# Side-chain variants of a nanobody designed against inositol-1-monophosphatase

Target, inositol-1-monophosphatase: MTNLDTQQLLNIARNSAQQAGELAAEMRADGISVESTKSNRLDIVTQADTAVESLIRKQLAAARPDDGFLGEEGDPTDGTSGITWVVDPIDGTVNYLYGSPYYAVSIAATVSEADGRRRTLAGCVFAPELNAEYTATVDQPALLNGRELLVDDQVTLDNALVATGFPYDLTRRDRVLATMAGLAPKIRDFRLNGAASLEICGVADGRLDAFFLWDLPVWDYAAAALIATRAGARVRGGKDSPRTPLLLAAHPRLADAITPHLQH

Starting nanobody (VHH), numbered sequentially along the chain: DVQLVESGGGLVQPGGSLRLSCAASGFTFSLFSMGWFRQAPGKEREFIGSIRRSDGRTFYAVSEKGRFTISRDNSKNTLYLQMNSLRPEDTAVYYCAAKVLVGGEPDLYWGQGTLVTVSS

In silico complex, binder last:
């Protein structure tokens, strides 16, 4: 990675995320094609996920043909450059299905380190219907639409706005419920807004004070975790691929205060 | 034959304006969303913005600072890019593209490009 230009990687990610985000917004507004007359809403979301991922894959391959690709929908590809693009074409697919603007494209340029861990070098999270572009590199500050982000490390647990979510698998929800029951009397409130990448970015921009969730796939957090880190947040987890057992994003002191409550 | 032909490029001084046109033929123009892109020497092709087929809603790249305006005239099968307050860093080959489906997958059908040079 010593020959890598992280700003170039970020520019590629931004260019693709913006086009992908507009494609997602357009597909929901106009439908996918005239042949989709038998599609229900779930079929339309699946088609959008696949189409948006296909667009990103083609654009990244055109810009950097030797890079790998790891996405939610398609088969992963190994590259020869040492760079792997980690992509979630539509984070917040239930929100997308229901017509909510709270969804995002997430694109991260990553490398594998000598110990086998994945390191993100540049990341972009773009929410087309919120007009929000979150960016960071390992060398540059976290930005929202070009404006520098810095977390406020003075929020105490009893004043914290804490986000989490539920996995689709109904049998895996008990841990989240138990954690929420333990935290509820100790914090300001919960938010369950339905798009992990945007929740993590919300810690970076001050819309939330903390986010936690178990069993996140790497494409849901890779870009957002870098953005939160560069904004001064503590991010715990997100070192194991393809999934992290627990992800916590919060400012450093709040992260320490919350962690004992996440031991379920 | 499907064709997209850009025109209106050329040499312009910093602070000047240009209007690029993209003439479309060989397909029903009004049924396709369109986009503008540019590529400076030695750099990646950069998205500028797009315009939807259905309602003409425009979307501009986040880095765009309101100097460029995309429009279309379906009666003339023409896409436009109005560029104002031009700077030397706007020097690039400018491409229009149609948003298409190839084998059911989204893709871009490209024009030939037109060179814009902004020189102090």
């Amino acid at each position: 990675m010593t020959n890598l230009d992280t700003q170039q990687l970020l520019n590629i990610a931004r260019n693709s995320a913006q086009q992908a985000g507009e494609l997602a917004a357009e597909m929901r507004a106009d439908g996918i094609s005239v042949e989709s007359t038998k599609s229900n809403r779930l079929d339309i979301v699946t088609q959008a996920d696949t189409a948006v991922e296909s667009l990103i894959r083609k654009q990244l391959a055109a810009a950097r043909p030797d890079d790998g690709f790891l996405g939610e929908e398609g088969d992963p590809t190994d590259g020869t450059s040492g760079i792997t693009w980690v992509v979630d074409p539509i984070d917040g697919t239930v929100n997308y299905l229901y017509g909510s603007p709270y969804y995002a494209v997430s694109i991260a340029a990553t490398v594998s380190e000598a110990d086998g861990r994945r390191r993100t070098l540049a990341g972009c999270v773009f929410a087309p219907e919120l007009n929000a572009e979150y960016t960071a590199t390992v060398d540059q500050p976290a930005l929202l639409n070009g404006r520098e982000l810095l977390v406020d490390d003075q929020v105490t647990l009893d004043n914290a706005l804490v986000a989490t979510g539920f996995p689709y698998d109904l049998t895996r929800r008990d841990r989240v419920l138990a954690t929420m029951a333990g935290l509820a009397p100790k914090i300001r409130d919960f938010r369950l807004n339905g798009a992990a990448s945007l929740e993590i970015c919300g810690v970076a921009d001050g819309r939330l004070d903390a986010f936690f969730l178990w069993d996140l796939p790497v494409w849901d957090y890779a870009a957002a975790a870098l953005i939160a880190t560069r904004a001064g947040a503590r991010v715990r987890g997100g070192k194991d691929s393809p999934r992290t057992p627990l992800l916590l994003a919060a400012h450093p002191r709040l992260a320490d205060a919350i962690t004992p409550h996440l031991q379920h | 034959d499907v064709q997209l032909v850009e025109s209106g490029g050329g040499l312009v001084q910093p602070g000047g304006s240009l209007r690029l046109s993209c003439a479309a033929s060989g397909f029903t123009f009004s049924l396709f969303s369109m986009g503008w892109f540019r590529q400076a020497p030695g750099k990646e092709r950069e998205f500028i913005g797009s315009i939807r087929r259905s309602d003409g809603r425009t979307f501009y790249a986040v880095s765009e600072k309101g100097r460029f305006t995309i429009s279309r005239d379906n009666s003339k099968n023409t896409l436009y890019l109005q560029m104002n307050s031009l700077r030397p860093e706007d020097t690039a080959v400018y491409y229009c593209a149609a948003k298409v489906l190839v084998g059911g997958e989204p893709d871009l059908y490209w024009g030939q490009g037109t060179l814009v040079t902004v020189s102090s």

All structures and outcomes here are computed rather than measured, and real binding may differ.

## The CDR2 arginines

Applied to the starting binder, R53Y is predicted to be detrimental to binding. The edit exchanges a positive charge in CDR2 for an aromatic ring. Neither design can be placed reliably on the target, so contacts do not explain the difference.

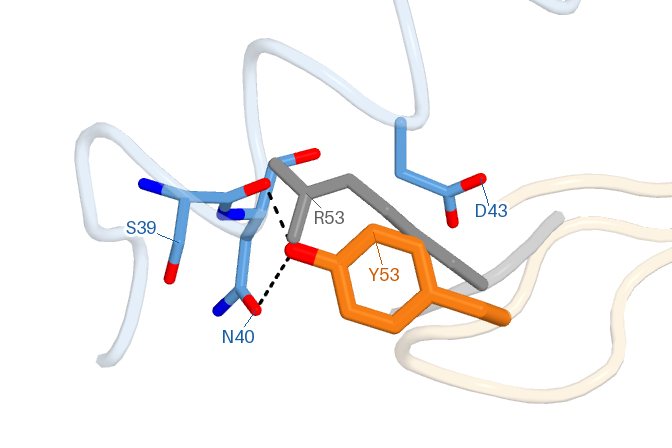
R53Y near target S39, N40 and D43, with the old binder laid onto the new pose (old side chain gray, new one orange, target residues blue). The close-ups each come from a single predicted structure, whose polar contacts are dashed; the text counts only contacts that most of the models share.

The R52E candidate is expected to bind less well than the start. It reverses the neighboring charge, and its placement is also uncertain. The start remains the best design so far.

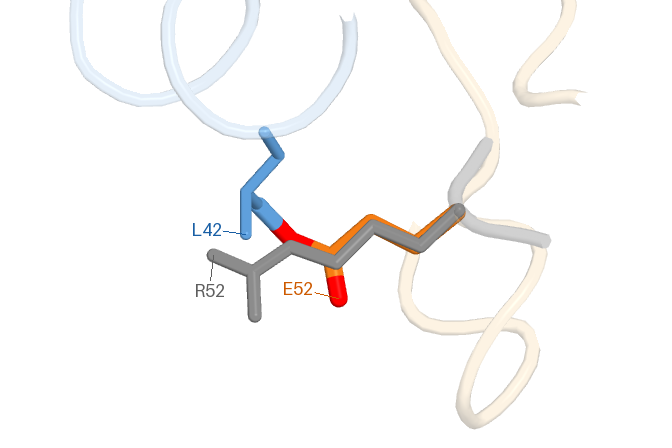
R52E near target L42, with the old binder laid onto the new pose.

## CDR3 and the target helix bearing K58

Compared with the start, P106V gives far stronger predicted binding and is carried forward. The binder now takes a defined position, with V106 in CDR3 resting against target L23, A51 and L55 and its backbone hydrogen bonding to target K58. Valine plausibly suits this nonpolar patch between helices, and removing the proline ring may also let the loop adopt a better shape.

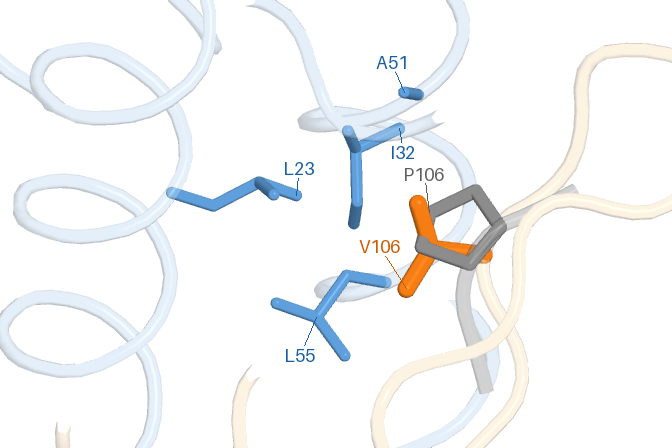
P106V with target L23, I32, A51 and L55.

Added to this design, E105D is predicted to benefit binding and is also kept. Binder E105 forms a salt bridge with target K58; D105 preserves it and adds a hydrogen bond to target S54. Being one methylene shorter, aspartate may hold its carboxylate within reach of both residues, which lie a helical turn apart.

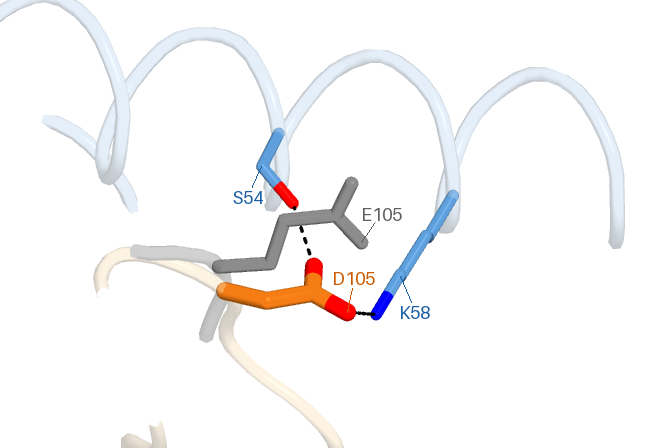
E105D with target S54 and K58.

## Charged and nonpolar contacts across the CDRs

The R52L+L101F candidate is expected to bind far worse than the best design so far. Before the edits, binder R52 forms a salt bridge with target E22 and lies against target E26, while L101 in CDR3 touches target I32. Afterward, no reliable binding mode emerges. The lost charge, the added bulk or both could be responsible.

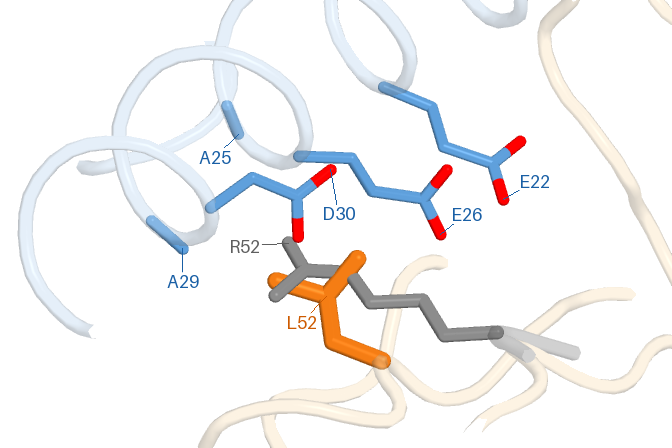
R52L with target E22, A25, E26, A29 and D30.

Against the best design so far, V106A+D107E is far weaker in modelled binding. Both binder positions keep their partners: A106 meets target A51 and L55 and bonds to K58 through its backbone, and E107 still pairs with that lysine. Elsewhere, binder L108 gains contact with target L55, but binder D105 loses its salt bridge to target K58. A shifted loop or a less completely filled patch may account for the drop, although neither edit is isolated.

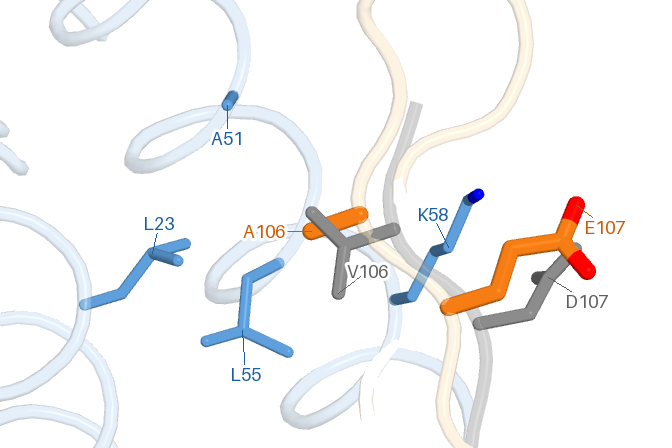
V106A+D107E with target L23, A51, L55 and K58.

F59Y is predicted to be highly detrimental to binding. In CDR2, F59 sits against Q18 and E22 on a target helix and F126 on a target strand, whereas the tyrosine variant cannot be positioned with confidence. The only addition is a hydroxyl, which suggests that the site lacks room or a hydrogen bond partner for it.

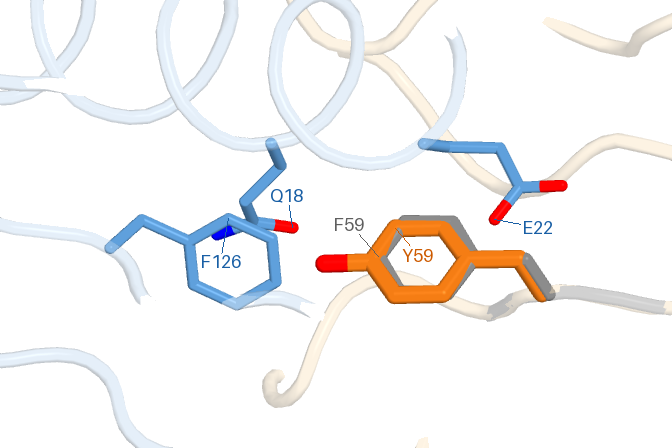
F59Y laid onto the earlier design's pose, with target Q18, E22 and F126.

The L31K+G104S candidate is expected to bind better, and both edits join P106V+E105D in the best design so far. Position 31 in CDR1 has no consistent target contact as either leucine or lysine. In CDR3, G104 only grazes target T50, A51 and S54, while S104 settles against T50. Serine may add a small contact surface and restrain the loop, but the gain belongs to the pair, since neither edit is tested alone.

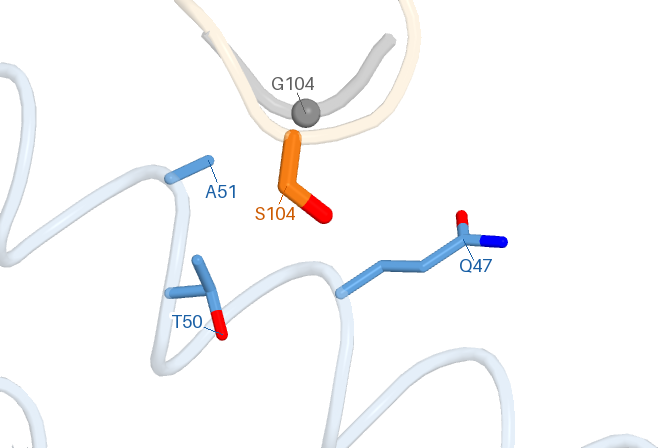
G104S with target Q47, T50 and A51.

Relative to this new best design, R52K gives far weaker predicted binding. Binder R52 pairs with target E22 and leans on E26, but with lysine the complex is no longer well defined. Positive charge alone appears insufficient; arginine's reach and flat guanidinium group probably matter too.

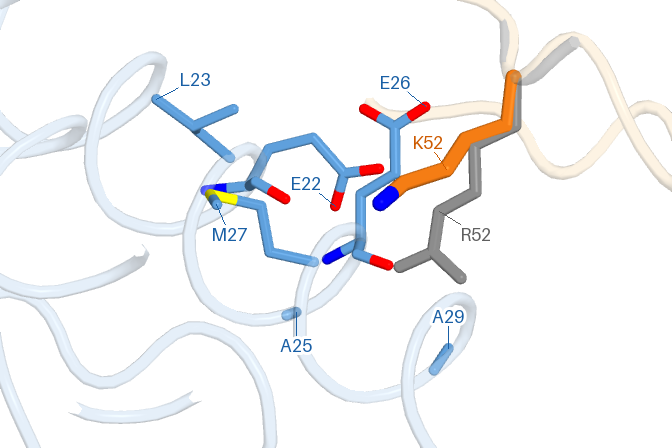
R52K laid onto the earlier design's pose, with target E22, L23, A25, E26, M27 and A29.

Applied together, R53W+V106P are predicted to harm binding severely. They remove the binder arginine that pairs with target D30 and the valine that covers target A51 and L55, leaving the placement uncertain. The earlier result for P106V suggests that proline could suffice to explain this, so the effect of tryptophan remains unknown.

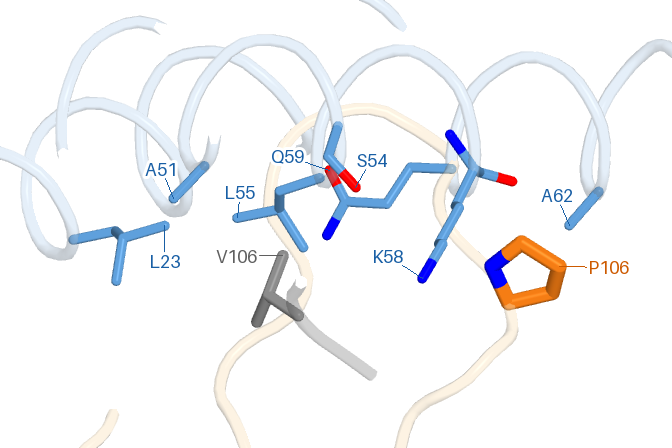
V106P laid onto the earlier design's pose, with target L23, A51, S54, L55, K58, Q59 and A62.

## CDR3 positions 104 to 106

The D105P candidate is expected to bind far worse than the best design so far. Binder D105 engages target S54 and K58, and with proline no dependable arrangement is found. Proline both removes the carboxylate and constrains the backbone, and either change could unsettle the loop.

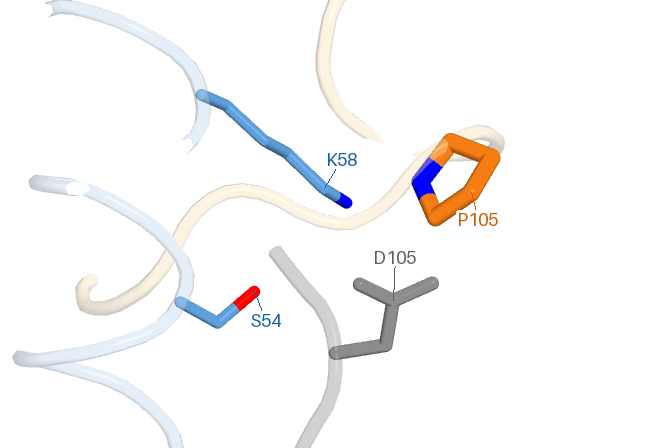
D105P laid onto the earlier design's pose, with target S54 and K58.

Set against the best design so far, S104P is far weaker in computed binding. Binder P104 touches target T50 as serine does, but binder L101 loses its contact with target M27. The cost may therefore come from a change in loop shape that spreads beyond the edited residue.

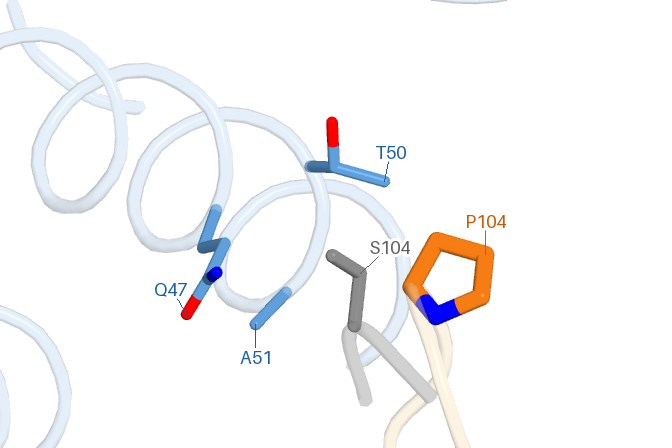
S104P with target Q47, T50 and A51.

V106I is predicted to be detrimental to binding. Binder I106 keeps valine's contacts, reaches target L23 and adds a backbone hydrogen bond to target S54, while binder L108 meets target L55. However, the backbone hydrogen bond between framework F47 and target N15 disappears, as do the salt bridge from binder K99 to target E26 and the contact of binder L101 with target M27. The extra carbon may improve the local fit while displacing the rest of the nanobody.

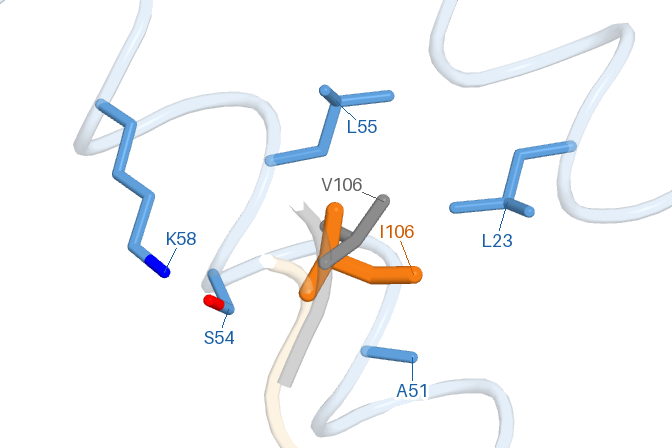
V106I with target L23, A51, S54, L55 and K58.

## The target helix from Q19 to D30

The R52H candidate is expected to bind far worse than the best design so far. Binder H52 stays against target E26 and both touches and hydrogen bonds to D30, but lacks arginine's salt bridge to E22. Binder S50 and K99 take up target E22, and binder R57 pairs with target D30. Meanwhile, binder S54, F59 and D105 lose their contacts with target D30, Q18 and S54, respectively. The shorter, mostly neutral histidine seems to produce a rearranged network that compensates poorly.

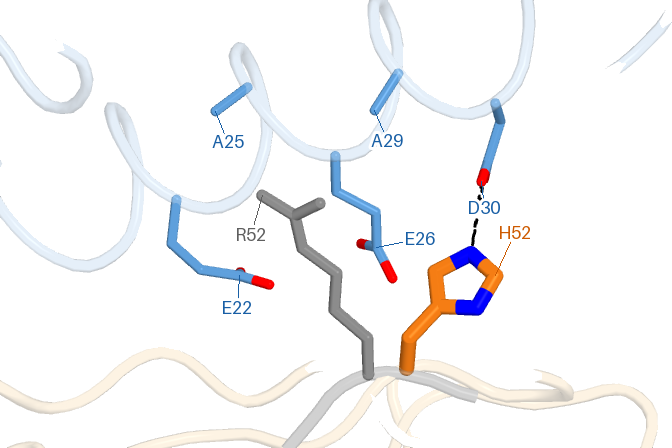
R52H with target E22, A25, E26, A29 and D30.

Compared with the best design so far, L108R gives weaker predicted binding. In CDR3, L108 only brushes target Q19 and Q59, whereas R108 hydrogen bonds to Q19. Binder S50 and K99 again engage target E22, but the salt bridges from binder R52 to target E22 and from binder D107 to target K58 are lost, and binder L101 leaves target M27. The new polar contacts apparently do not repay those they displace.

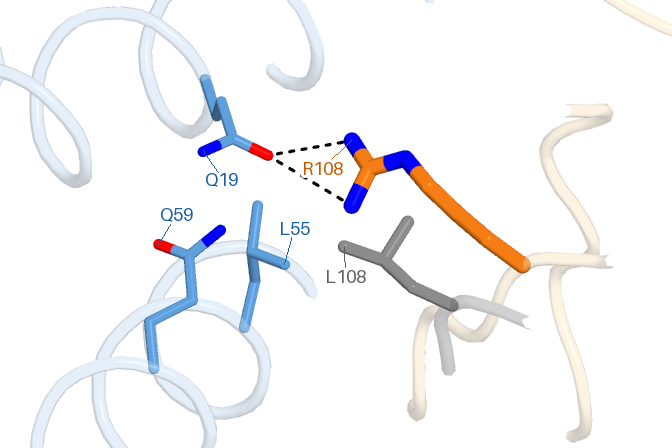
L108R with target Q19, L55 and Q59.

Applied to the same design, V106K is predicted to be strongly detrimental to binding. Valine rests on target A51 and L55, while the lysine variant has no trustworthy placement. A long, charged side chain is probably ill suited to a nonpolar patch bordered by the positive target K58.

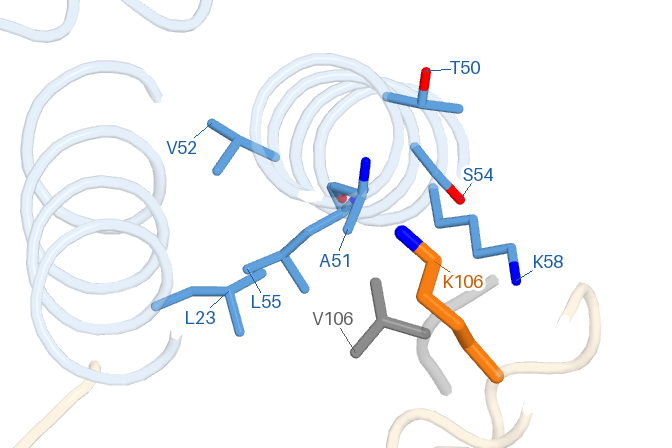
V106K laid onto the earlier design's pose, with target L23, T50, A51, V52, S54, L55 and K58.

The R53L+S54K candidate is expected to bind far worse than the best design so far. Binder R53 and S54 hold target D30 through a salt bridge and a hydrogen bond, whereas L53 makes no lasting contact and K54 scarcely reaches D30. Binder S33 and K99 also lose their bonds to target E26, although binder K99 and L108 gain contact with target L55. Moving the positive charge along by one residue seems not to preserve the geometry, but the two edits cannot be judged separately.

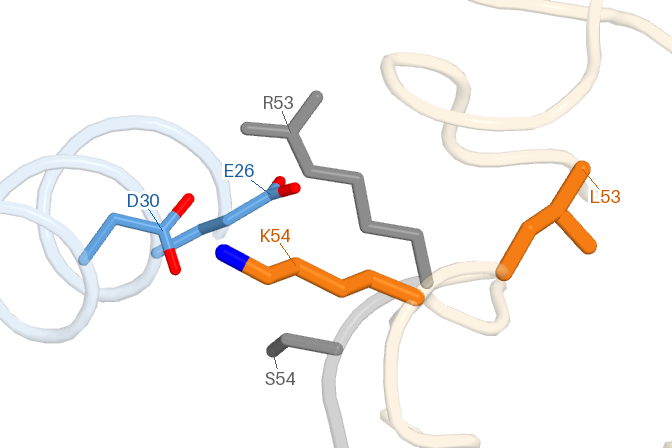
R53L+S54K with target E26 and D30.

## The whole interface

The best design overall carries L31K+G104S+E105D+V106 in place of the starting residues, the valine coming from P106V. It is predicted to bind far better than the start, with a confidently modelled interface.

Final sequence: DVQLVESGGGLVQPGGSLRLSCAASGFTFSKFSMGWFRQAPGKEREFIGSIRRSDGRTFYAVSEKGRFTISRDNSKNTLYLQMNSLRPEDTAVYYCAAKVLVGSDVDLYWGQGTLVTVSS

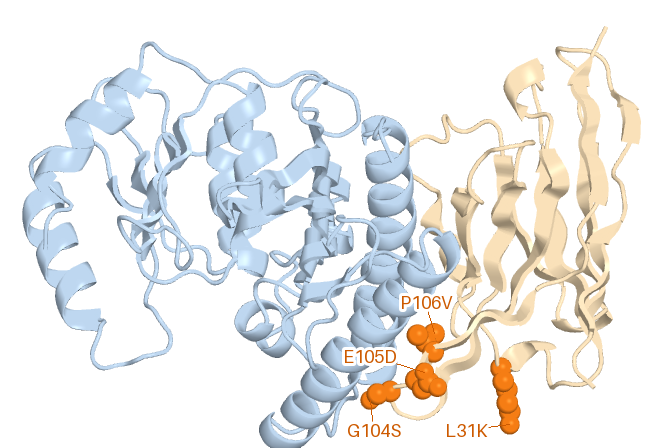
The final complex, with the target pale blue, the binder pale orange and side chains that differ from the start as orange spheres.

The predictions favor basic and hydrogen bonding side chains opposite the target's acidic helix face. Binder R52 pairs with target E22, binder K99 and S33 with E26, and binder R53 and S54 with D30. Position 52 favors arginine specifically, and position 59 favors phenylalanine over tyrosine. Framework residues F37, E44, R45, F47 and V62 extend the interface over target Q8, I12, N15, Q18, Q19 and E133, although no candidate varies them.

In CDR3, the predictions favor a compact hydrophobic valine at 106 against target A51 and L55, flanked by aspartates at 105 and 107 that pair with target K58. Binder L101 covers target M27, and binder S104, favored together with K31, meets target T50. The modelled results argue against proline at binder positions 104 to 106, a larger or charged residue at 106, arginine at 108, and edits that gain a local contact at the expense of established salt bridges.